# Nanobody variants against a DUF1499 domain-containing protein

The target is a DUF1499 domain-containing protein from Alphaproteobacteria, and the binder is a 121-residue nanobody.

Target sequence: MTDFLDFQTLKRPPKPNTALIAPEGFTPLEAPDAAPPVLPFPPAETFARLISLIESRRDWKLVAADGATGRLRFIAVTKLLRFKDDIDVTILPVDGAPGHSTFAAYSRSRVGYSDLGTNRKRLDGLSAALSLP

Starting nanobody: EVQLLESGGGLVQPGGSLRLSCAASGFTISDNAVYWVRQAPGKGPEWVSTISGSLSSSYYADSVKGRFTISRDNSKNTLYLQMNSLRAEDTAVYYCAKPPDTDAPFGFVYRGQGTLVTVSS

Modelled complex:
């Protein structure tokens, strides 16, 4: 059963082990840590580029993807302690700009109190990689 | 070393069909996202289609959806692009490609030399 994250109802734990990038208004119950960029590709292309990015890394595992809704989930495994973080992404259209896209992404640790900035660093890196031509 | 070799291009009339092949070596095609990109004369590269390795799901640019089908044959380590209902705007050099799976520099992509598809009356 593929239950993708619902950003509209997202509530974050009161722990410093999550990161959220989302457009204004997309996560009404939580303030995002940063706004996403506007990407120079249509949503379908950005989605496929994200699939390629995830599968190019040995430490990330694509768990589920639905191109029709632009939603996917992957797991990141930390190197030394083998902790697992879950990442949900929704690729979104930009109103009036069919050649462009944006996204919302939520990255969170399964265990521990603090991630020492790991989830934020991951989302910043993902945002930068998706912006490359 | 990773190598990709495209073949199957040629001259075809509008409405016709072609199947492109991409023979891969140096990696296992079923373990990787692999994709087709095309470049028309005087234009920049255009993403065409991607197949994921782990989920075996396929994704298409809007311009080709419903007409093109990406597939692979794992026993031959080969990627295919079945192109139906071809149009003049599909004329391009077609490349199969794979992103780096290591610490390669940003923007580095393994691709072949390409195969030319010309759609003309």
């Amino acid at each position: 059963m593929t239950d993708f994250l619902d950003f509209q109802t997202l509530k974050r734990p009161p722990k410093p082990n999550t990161a959220l990038i989302a457009p204004e208004g997309f996560t009404p119950l939580e303030a995002p840590d940063a706004a996403p960029p506007v990407l120079p590709f249509p949503p379908a292309e950005t989605f496929a580029r994200l699939i390629s990015l995830i599968e190019s890394r040995r430490d990330w595992k694509l768990v589920a993807a639905d191109g029709a809704t632009g939603r996917l989930r992957f797991i990141a495994v930390t190197k030394l302690l083998r902790f697992k973080d879950d990442i949900d992404v929704t690729i979104l259209p930009v109103d009036g700009a069919p050649g462009h896209s944006t996204f919302a992404a939520y990255s969170r640790s399964r265990v521990g109190y603090s991630d020492l900035g790991t989830n934020r660093k991951r989302l910043d890196g993902l945002s930068a990689a998706l912006s490359l031509p | 070393e990773v190598q990709l070799l495209e073949s199957g291009g040629g001259l075809v009339q509008p409405g016709g069909s072609l199947r492109l092949s991409c023979a891969a070596s140096g990696f296992t095609i079923s373990d990787n996202a692999v994709y087709w990109v095309r470049q028309a004369p005087g234009k920049g590269p255009e993403w065409v289609s991607t197949i994921s390795g782990s989920l075996s799901s396929s994704y298409y640019a809007d311009s080709v959806k419903g007409r093109f089908t990406i597939s692979r044959d794992n026993s031959k380590n080969t990627l295919y692009l079945q192109m139906n209902s071809l149009r003049a705007e599909d004329t391009a050099v077609y490349y199969c490609a794979k992103p780096p799976d290591t610490d390669a520099p940003f923007g580095f992509v393994y691709r072949g030399q390409g195969t030319l598809v010309t759609v003309s009356s």

The site comprises a target helix running from Ala44 to Ser56, the loop and strand that follow it, and a patch near the C-terminus. Residues are numbered sequentially along each chain, without an antibody numbering scheme. All structures and effects on binding described here are computed predictions, not laboratory measurements. Each round mutates the parent, meaning the best design so far.

## Round 1: Ala33Asn/Ser52Tyr

Binder Ala33 in CDR1 rests against target Ser52 and Glu55, and its backbone hydrogen-bonds to that glutamate. The binder's own Ser52, in CDR2, grazes target Ile51 and Glu55. Ala33Asn/Ser52Tyr yields a binder predicted to grip the target far less firmly than the parent. No reliable complex emerges, so crowding by either larger side chain is only a possible explanation.

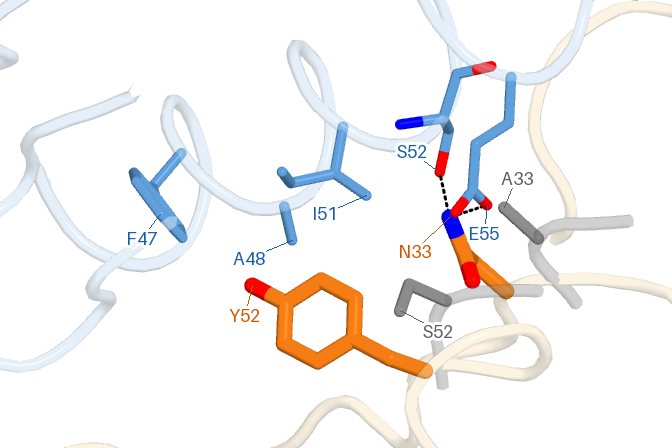
Ala33Asn/Ser52Tyr near target Ile51, Ser52 and Glu55, with old side chains gray, new ones orange and target residues blue. The close-ups each come from a single predicted structure, whose polar contacts are dashed; the text counts only contacts that most of the models share.

## Round 2: Tyr59Gly

Binder Tyr59 in CDR2 lies against target Phe47, Ile51 and Gly67. As a result of Tyr59Gly, much predicted affinity is lost, and the binder cannot be placed with confidence. Removing the ring probably uncovers a hydrophobic patch, and glycine may also loosen the backbone.

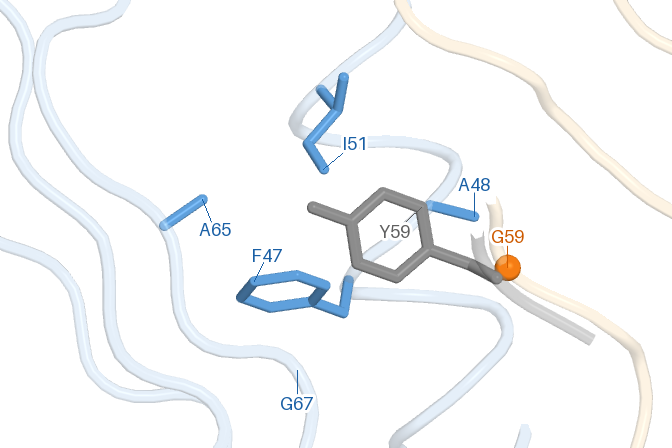
Tyr59Gly beside target Phe47, Ile51 and Gly67.

## Round 3: Leu55Pro/Thr102Ile

Binder Leu55 in CDR2 covers target strand residues Leu62, Ala64 and Ala65, while Thr102 in CDR3 brushes target Ser56 and Arg58. With Leu55Pro/Thr102Ile introduced, predicted affinity falls sharply, and the binding mode is uncertain. Proline may remove nonpolar contact and distort CDR2, although neither mutation is tested alone.

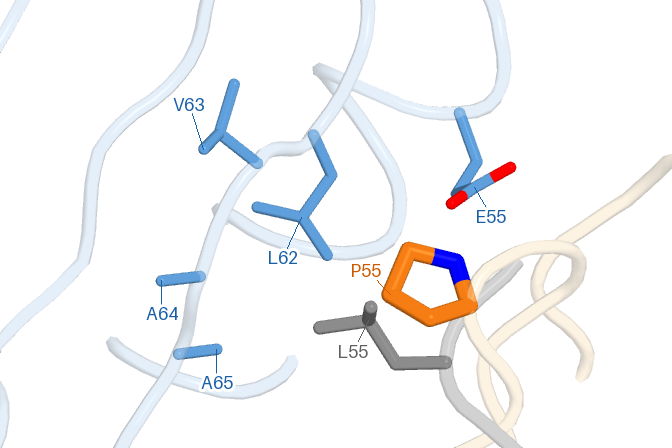
Leu55Pro beside target Leu62, Ala64 and Ala65.

## Round 4: Pro99Gln

Binder Pro99 in CDR3 contacts target Ser52 and Ser56. Should the binder carry Pro99Gln, its affinity is expected to rise, and this variant becomes the parent. Gln99 stays against target Ser52, while binder Ala33 gains contact with target Ile51 and binder Thr50 with target Ala48. Releasing proline's backbone constraint may let the binder settle more closely onto the helix.

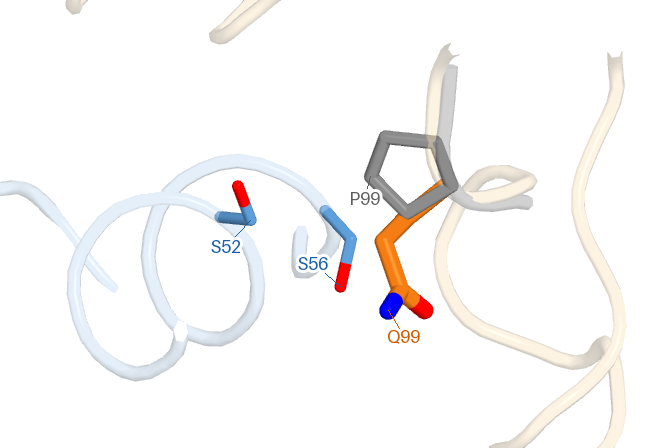
Pro99Gln with target Ser52 and Ser56.

## Round 5: Ala33His/Asp101Leu

Binder Ala33 now nestles among target Ile51, Ser52 and Glu55, and Asp101 in CDR3 skims target Ser56. Ala33His/Asp101Leu severely hurts modelled binding, leaving no dependable arrangement of the two proteins. Together with round 1, this suggests little room at position 33, though a second mutation is present each time.

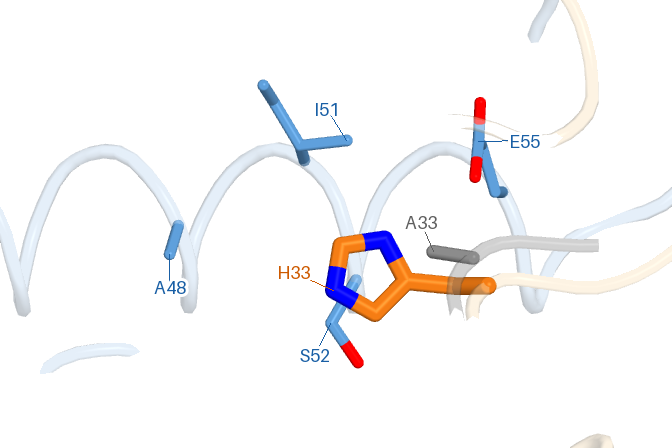
Ala33His among target Ala48, Ile51, Ser52 and Glu55.

## Round 6: Ser52Tyr/Phe106Val

Binder Ser52 lightly touches target Ile51 and Glu55, and Phe106 in CDR3 leans on target Leu53 and Ala129 in this parent. Ser52Tyr/Phe106Val yields a binder with a far weaker predicted grip and no trustworthy docked structure. Tyrosine may be too bulky, consistent with round 1, or valine too short to reach the hydrophobic surface.

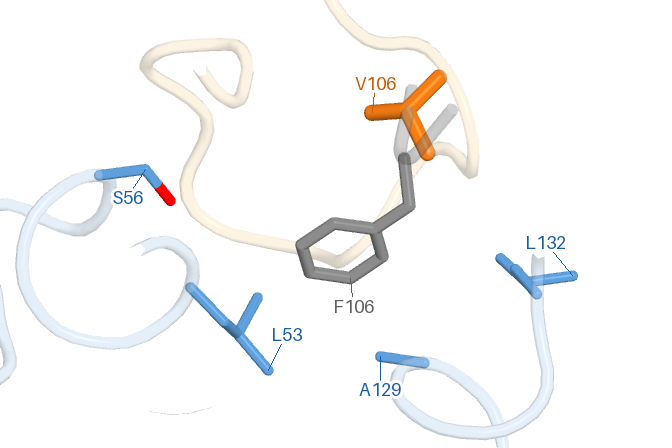
Phe106Val near target Leu53, Ala129 and Leu132.

## Round 7: Tyr35Ser/Thr50Ser

Binder Tyr35 in CDR1 grazes target Ser52, and Thr50 in CDR2 sits against target Ala48. As a result of Tyr35Ser/Thr50Ser, computed affinity is lost. Each serine only just reaches its predecessor's partner. Losing threonine's methyl group probably loosens the fit at target Ala48, and the missing tyrosine ring may also matter.

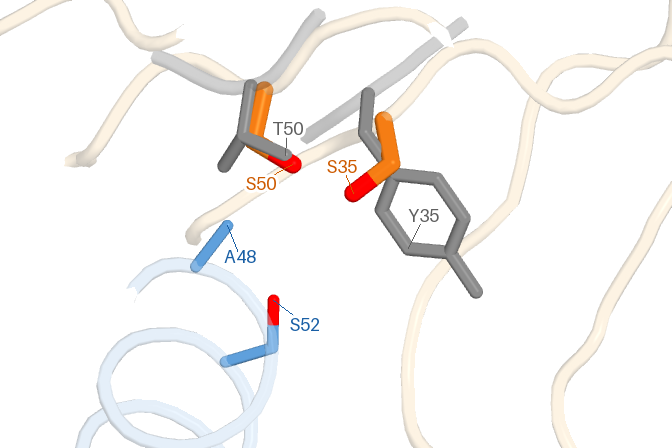
Tyr35Ser/Thr50Ser with target Ala48 and Ser52.

## Round 8: Gly53Lys/Val109Thr

Binder Gly53 in CDR2 hydrogen-bonds through its backbone to target Glu55, whereas Val109 in CDR3 has no persistent target contact. With Gly53Lys/Val109Thr introduced, predicted affinity falls.

Lys53 keeps that bond, lies along the glutamate and adds a bond to its backbone. However, binder Ala33 loses its own bond to target Glu55, and binder Thr50 and Tyr59 lose contact with target Ala48 and Gly67, respectively. The added side chain appears to shift the binder on the helix.

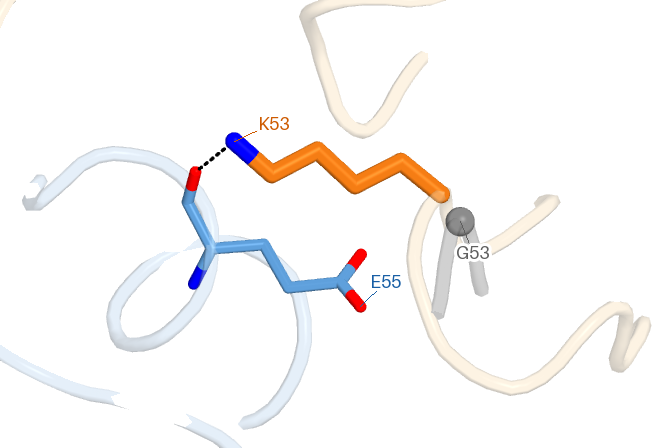
Gly53Lys beside target Glu55.

## Round 9: Asn32Tyr/Val34Thr

In the binder's CDR1, Asn32 brushes target Glu55 and Val34 makes no consistent target contact. Should the binder carry Asn32Tyr/Val34Thr, its affinity is predicted to rise, so both mutations join Pro99Gln in the parent. Tyr32 only skims target Glu55 and Ser56, Thr34 stays off the interface, and binder Thr102 loses a backbone hydrogen bond with target Ser56. These contacts do not explain the gain.

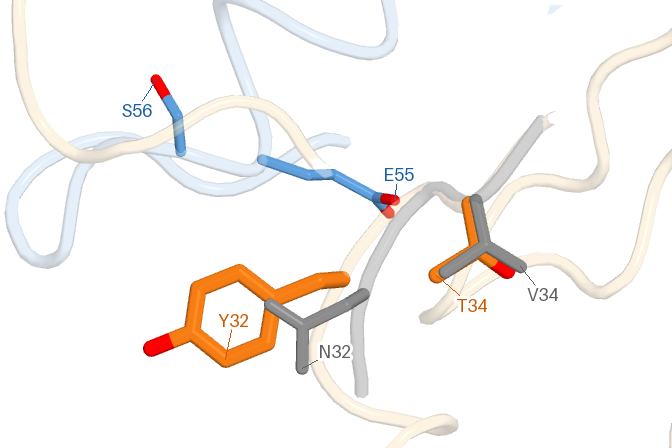
Asn32Tyr/Val34Thr with target Glu55 and Ser56.

## Round 10: Gln99Tyr/Asp103Trp

In this parent's CDR3, Gln99 meets target Ser52 and Ser56, and Asp103 has no stable partner on the target. Gln99Tyr/Asp103Trp helps predicted binding, and both mutations are carried forward.

Tyr99 rests on target Ser52 and Leu53. Trp103 lies against target Leu53, Arg57, Trp60, Gly125, Leu126 and Ala129, with hydrogen bonds to target Ser56 and the Leu53 backbone. Binder Ser52 gains a bond to target Glu55, binder Thr102 regains its backbone bond, and binder Phe106 reaches target Ala128, although binder Tyr59 leaves target Gly67. Burying aromatic surface between the target's helices plausibly helps, but the credit belongs to the pair.

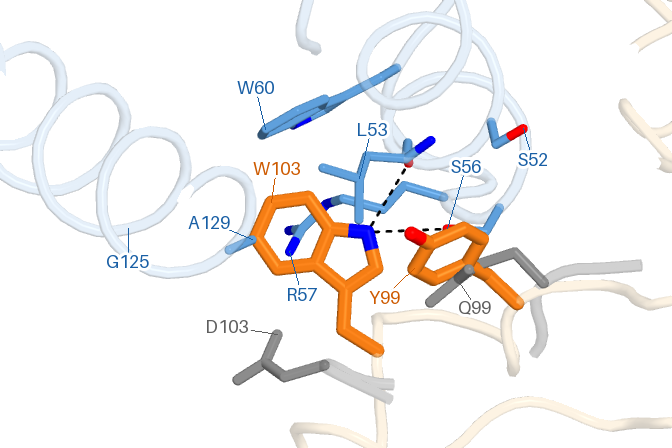
Gln99Tyr/Asp103Trp among target Ser52, Leu53, Arg57, Trp60 and Ala129.

## Round 11: Tyr32His/Gly53His

Binder Tyr32 now rests on target Ser56, and binder Gly53 retains its backbone bond to target Glu55. Tyr32His/Gly53His yields a binder expected to grip less firmly than the parent. His32 merely grazes the glutamate, while His53 keeps the bond and presses against it. Binder Ala33 loses both its bond to target Glu55 and its contact with target Ile51, again suggesting displacement by bulk at position 53.

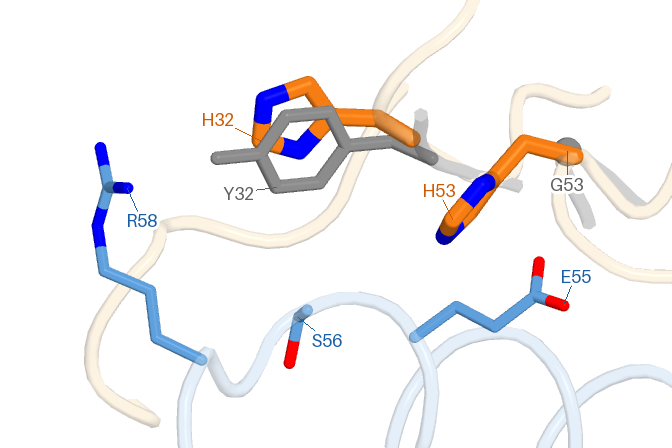
Tyr32His/Gly53His near target Glu55, Ser56 and Arg58.

## Round 12: Trp103Met/Phe106Trp

Binder Trp103 bridges the target's helices, and binder Phe106 covers target Ala128, Ala129 and Leu132. As a result of Trp103Met/Phe106Trp, little predicted affinity is gained or lost, and the parent is retained. Met103 only brushes target Arg57, Trp106 contacts target Ala129 and Leu132, and binder Thr102 loses its backbone bond. Either the larger ring at 106 compensates, or Trp103 matters less than its contacts suggest.

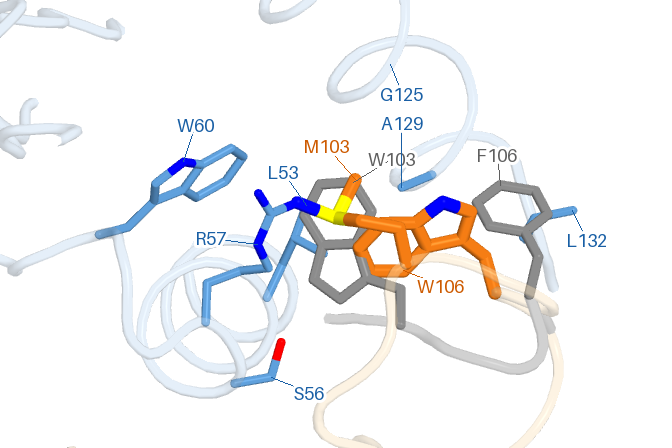
Trp103Met/Phe106Trp with target Leu53, Arg57, Trp60, Ala129 and Leu132.

## Round 13: Gly53Met

Binder Gly53, whose backbone bonds to target Glu55, is here mutated alone. With Gly53Met introduced, computed affinity falls steeply. Met53 keeps the bond and touches the glutamate, and binder Pro100 gains a backbone bond to target Ser56. Yet binder Ala33 loses its bond to target Glu55 and its contact with target Ile51, and binder Thr50 leaves target Ala48. All three replacements of Gly53 break the Ala33 bond, which suggests that a close fit requires glycine.

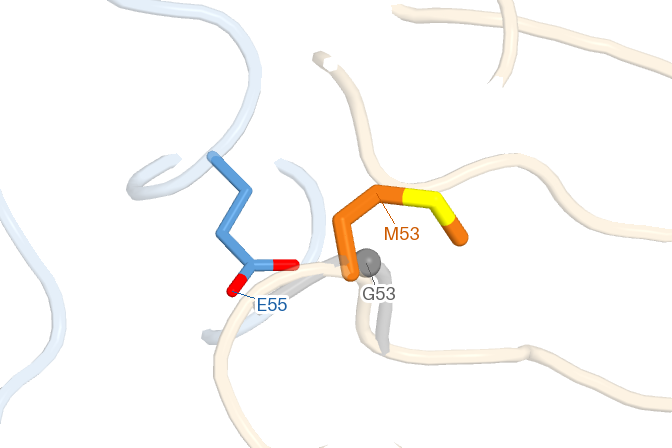
Gly53Met beside target Glu55.

## Round 14: Gly107Phe

Binder Gly107 in CDR3 just reaches target Leu132. Should the binder carry Gly107Phe, its predicted affinity holds roughly steady, so the parent stays. Phe107 settles on that leucine, and the backbone of binder Pro100 bonds to target Ser56. Losses elsewhere may offset this: binder Thr102 and Trp103 give up their bonds to the target backbone, and binder Phe106 leaves target Ala128.

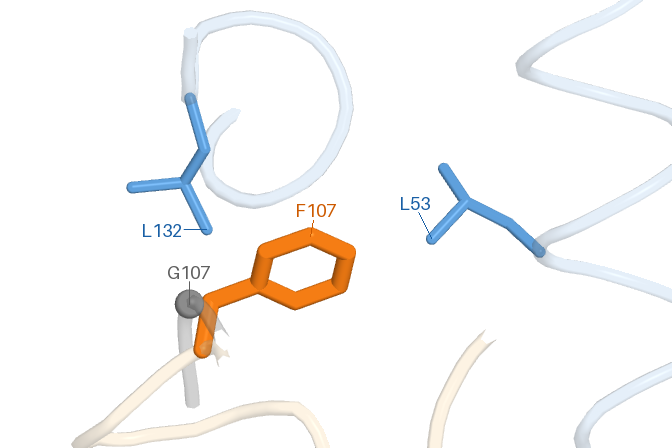
Gly107Phe with target Leu53 and Leu132.

## Round 15: Tyr32Phe/Asp101Pro

Binder Tyr32 contacts target Ser56, and binder Asp101 forms a salt bridge with target Arg58. Tyr32Phe/Asp101Pro hurts modelled binding and is not kept. Phe32 grazes target Glu55, Pro101 skims target Ser56 and Arg57, and binder Thr102 and Trp103 lose their bonds to the target backbone. Proline removes the charge pair and may reshape CDR3, though the missing tyrosine hydroxyl could also contribute.

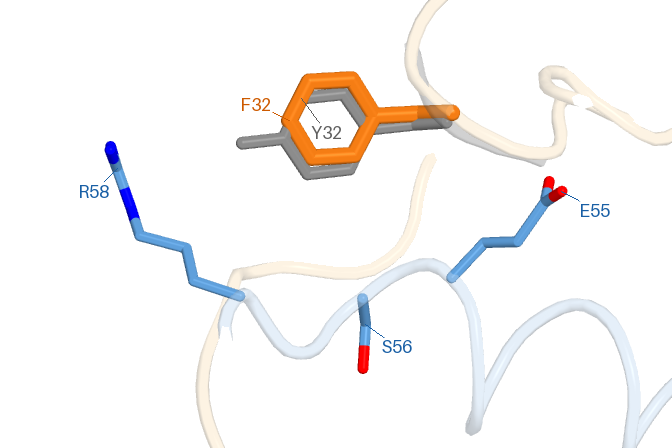
Tyr32Phe near target Glu55, Ser56 and Arg58.

## Final design and target preferences

The best design is the round 10 variant, Asn32Tyr/Val34Thr/Pro99Tyr/Asp103Trp relative to the start. It is predicted to bind far better than the starting nanobody, and its interface is modelled with confidence.

Final sequence: EVQLLESGGGLVQPGGSLRLSCAASGFTISDYATYWVRQAPGKGPEWVSTISGSLSSSYYADSVKGRFTISRDNSKNTLYLQMNSLRAEDTAVYYCAKYPDTWAPFGFVYRGQGTLVTVSS

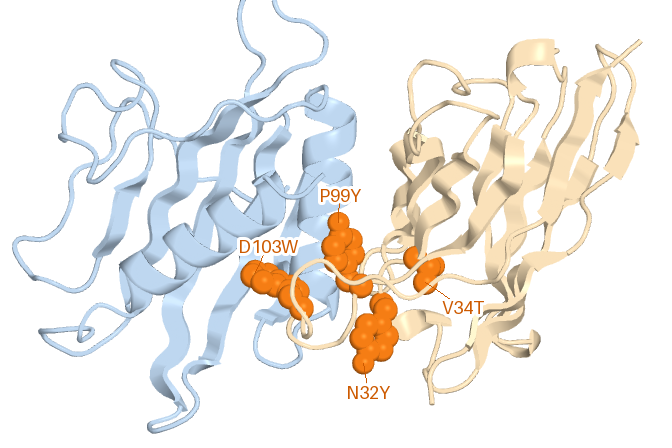
The final complex, with the target pale blue, the binder pale orange and side chains that differ from the start as orange spheres.

The predictions favor small binder residues around target Glu55, where Ala33, Ser52, Gly53 and Ser54 supply hydrogen bonds. Nearby, they favor retaining nonpolar contact: binder Tyr59 on target Phe47 and Ile51 and, less certainly, binder Leu55 on the strand and Thr50 on target Ala48. Framework Trp47 also covers the helix but is never varied.

In CDR3, the favored combination has aromatics at 99, 103 and 106 facing target Leu53 and the C-terminal patch, with Asp101 opposite target Arg58. Positions 103 and 106 tolerate a joint change, and a ring at 107 adds no evident benefit. Binder Tyr32 and Thr34 are favored together, for unclear reasons. The predictions argue most directly against a side chain at binder position 53 or glycine at 59, while paired mutations also caution against bulk at 33 or 52 and proline at 55 or 101.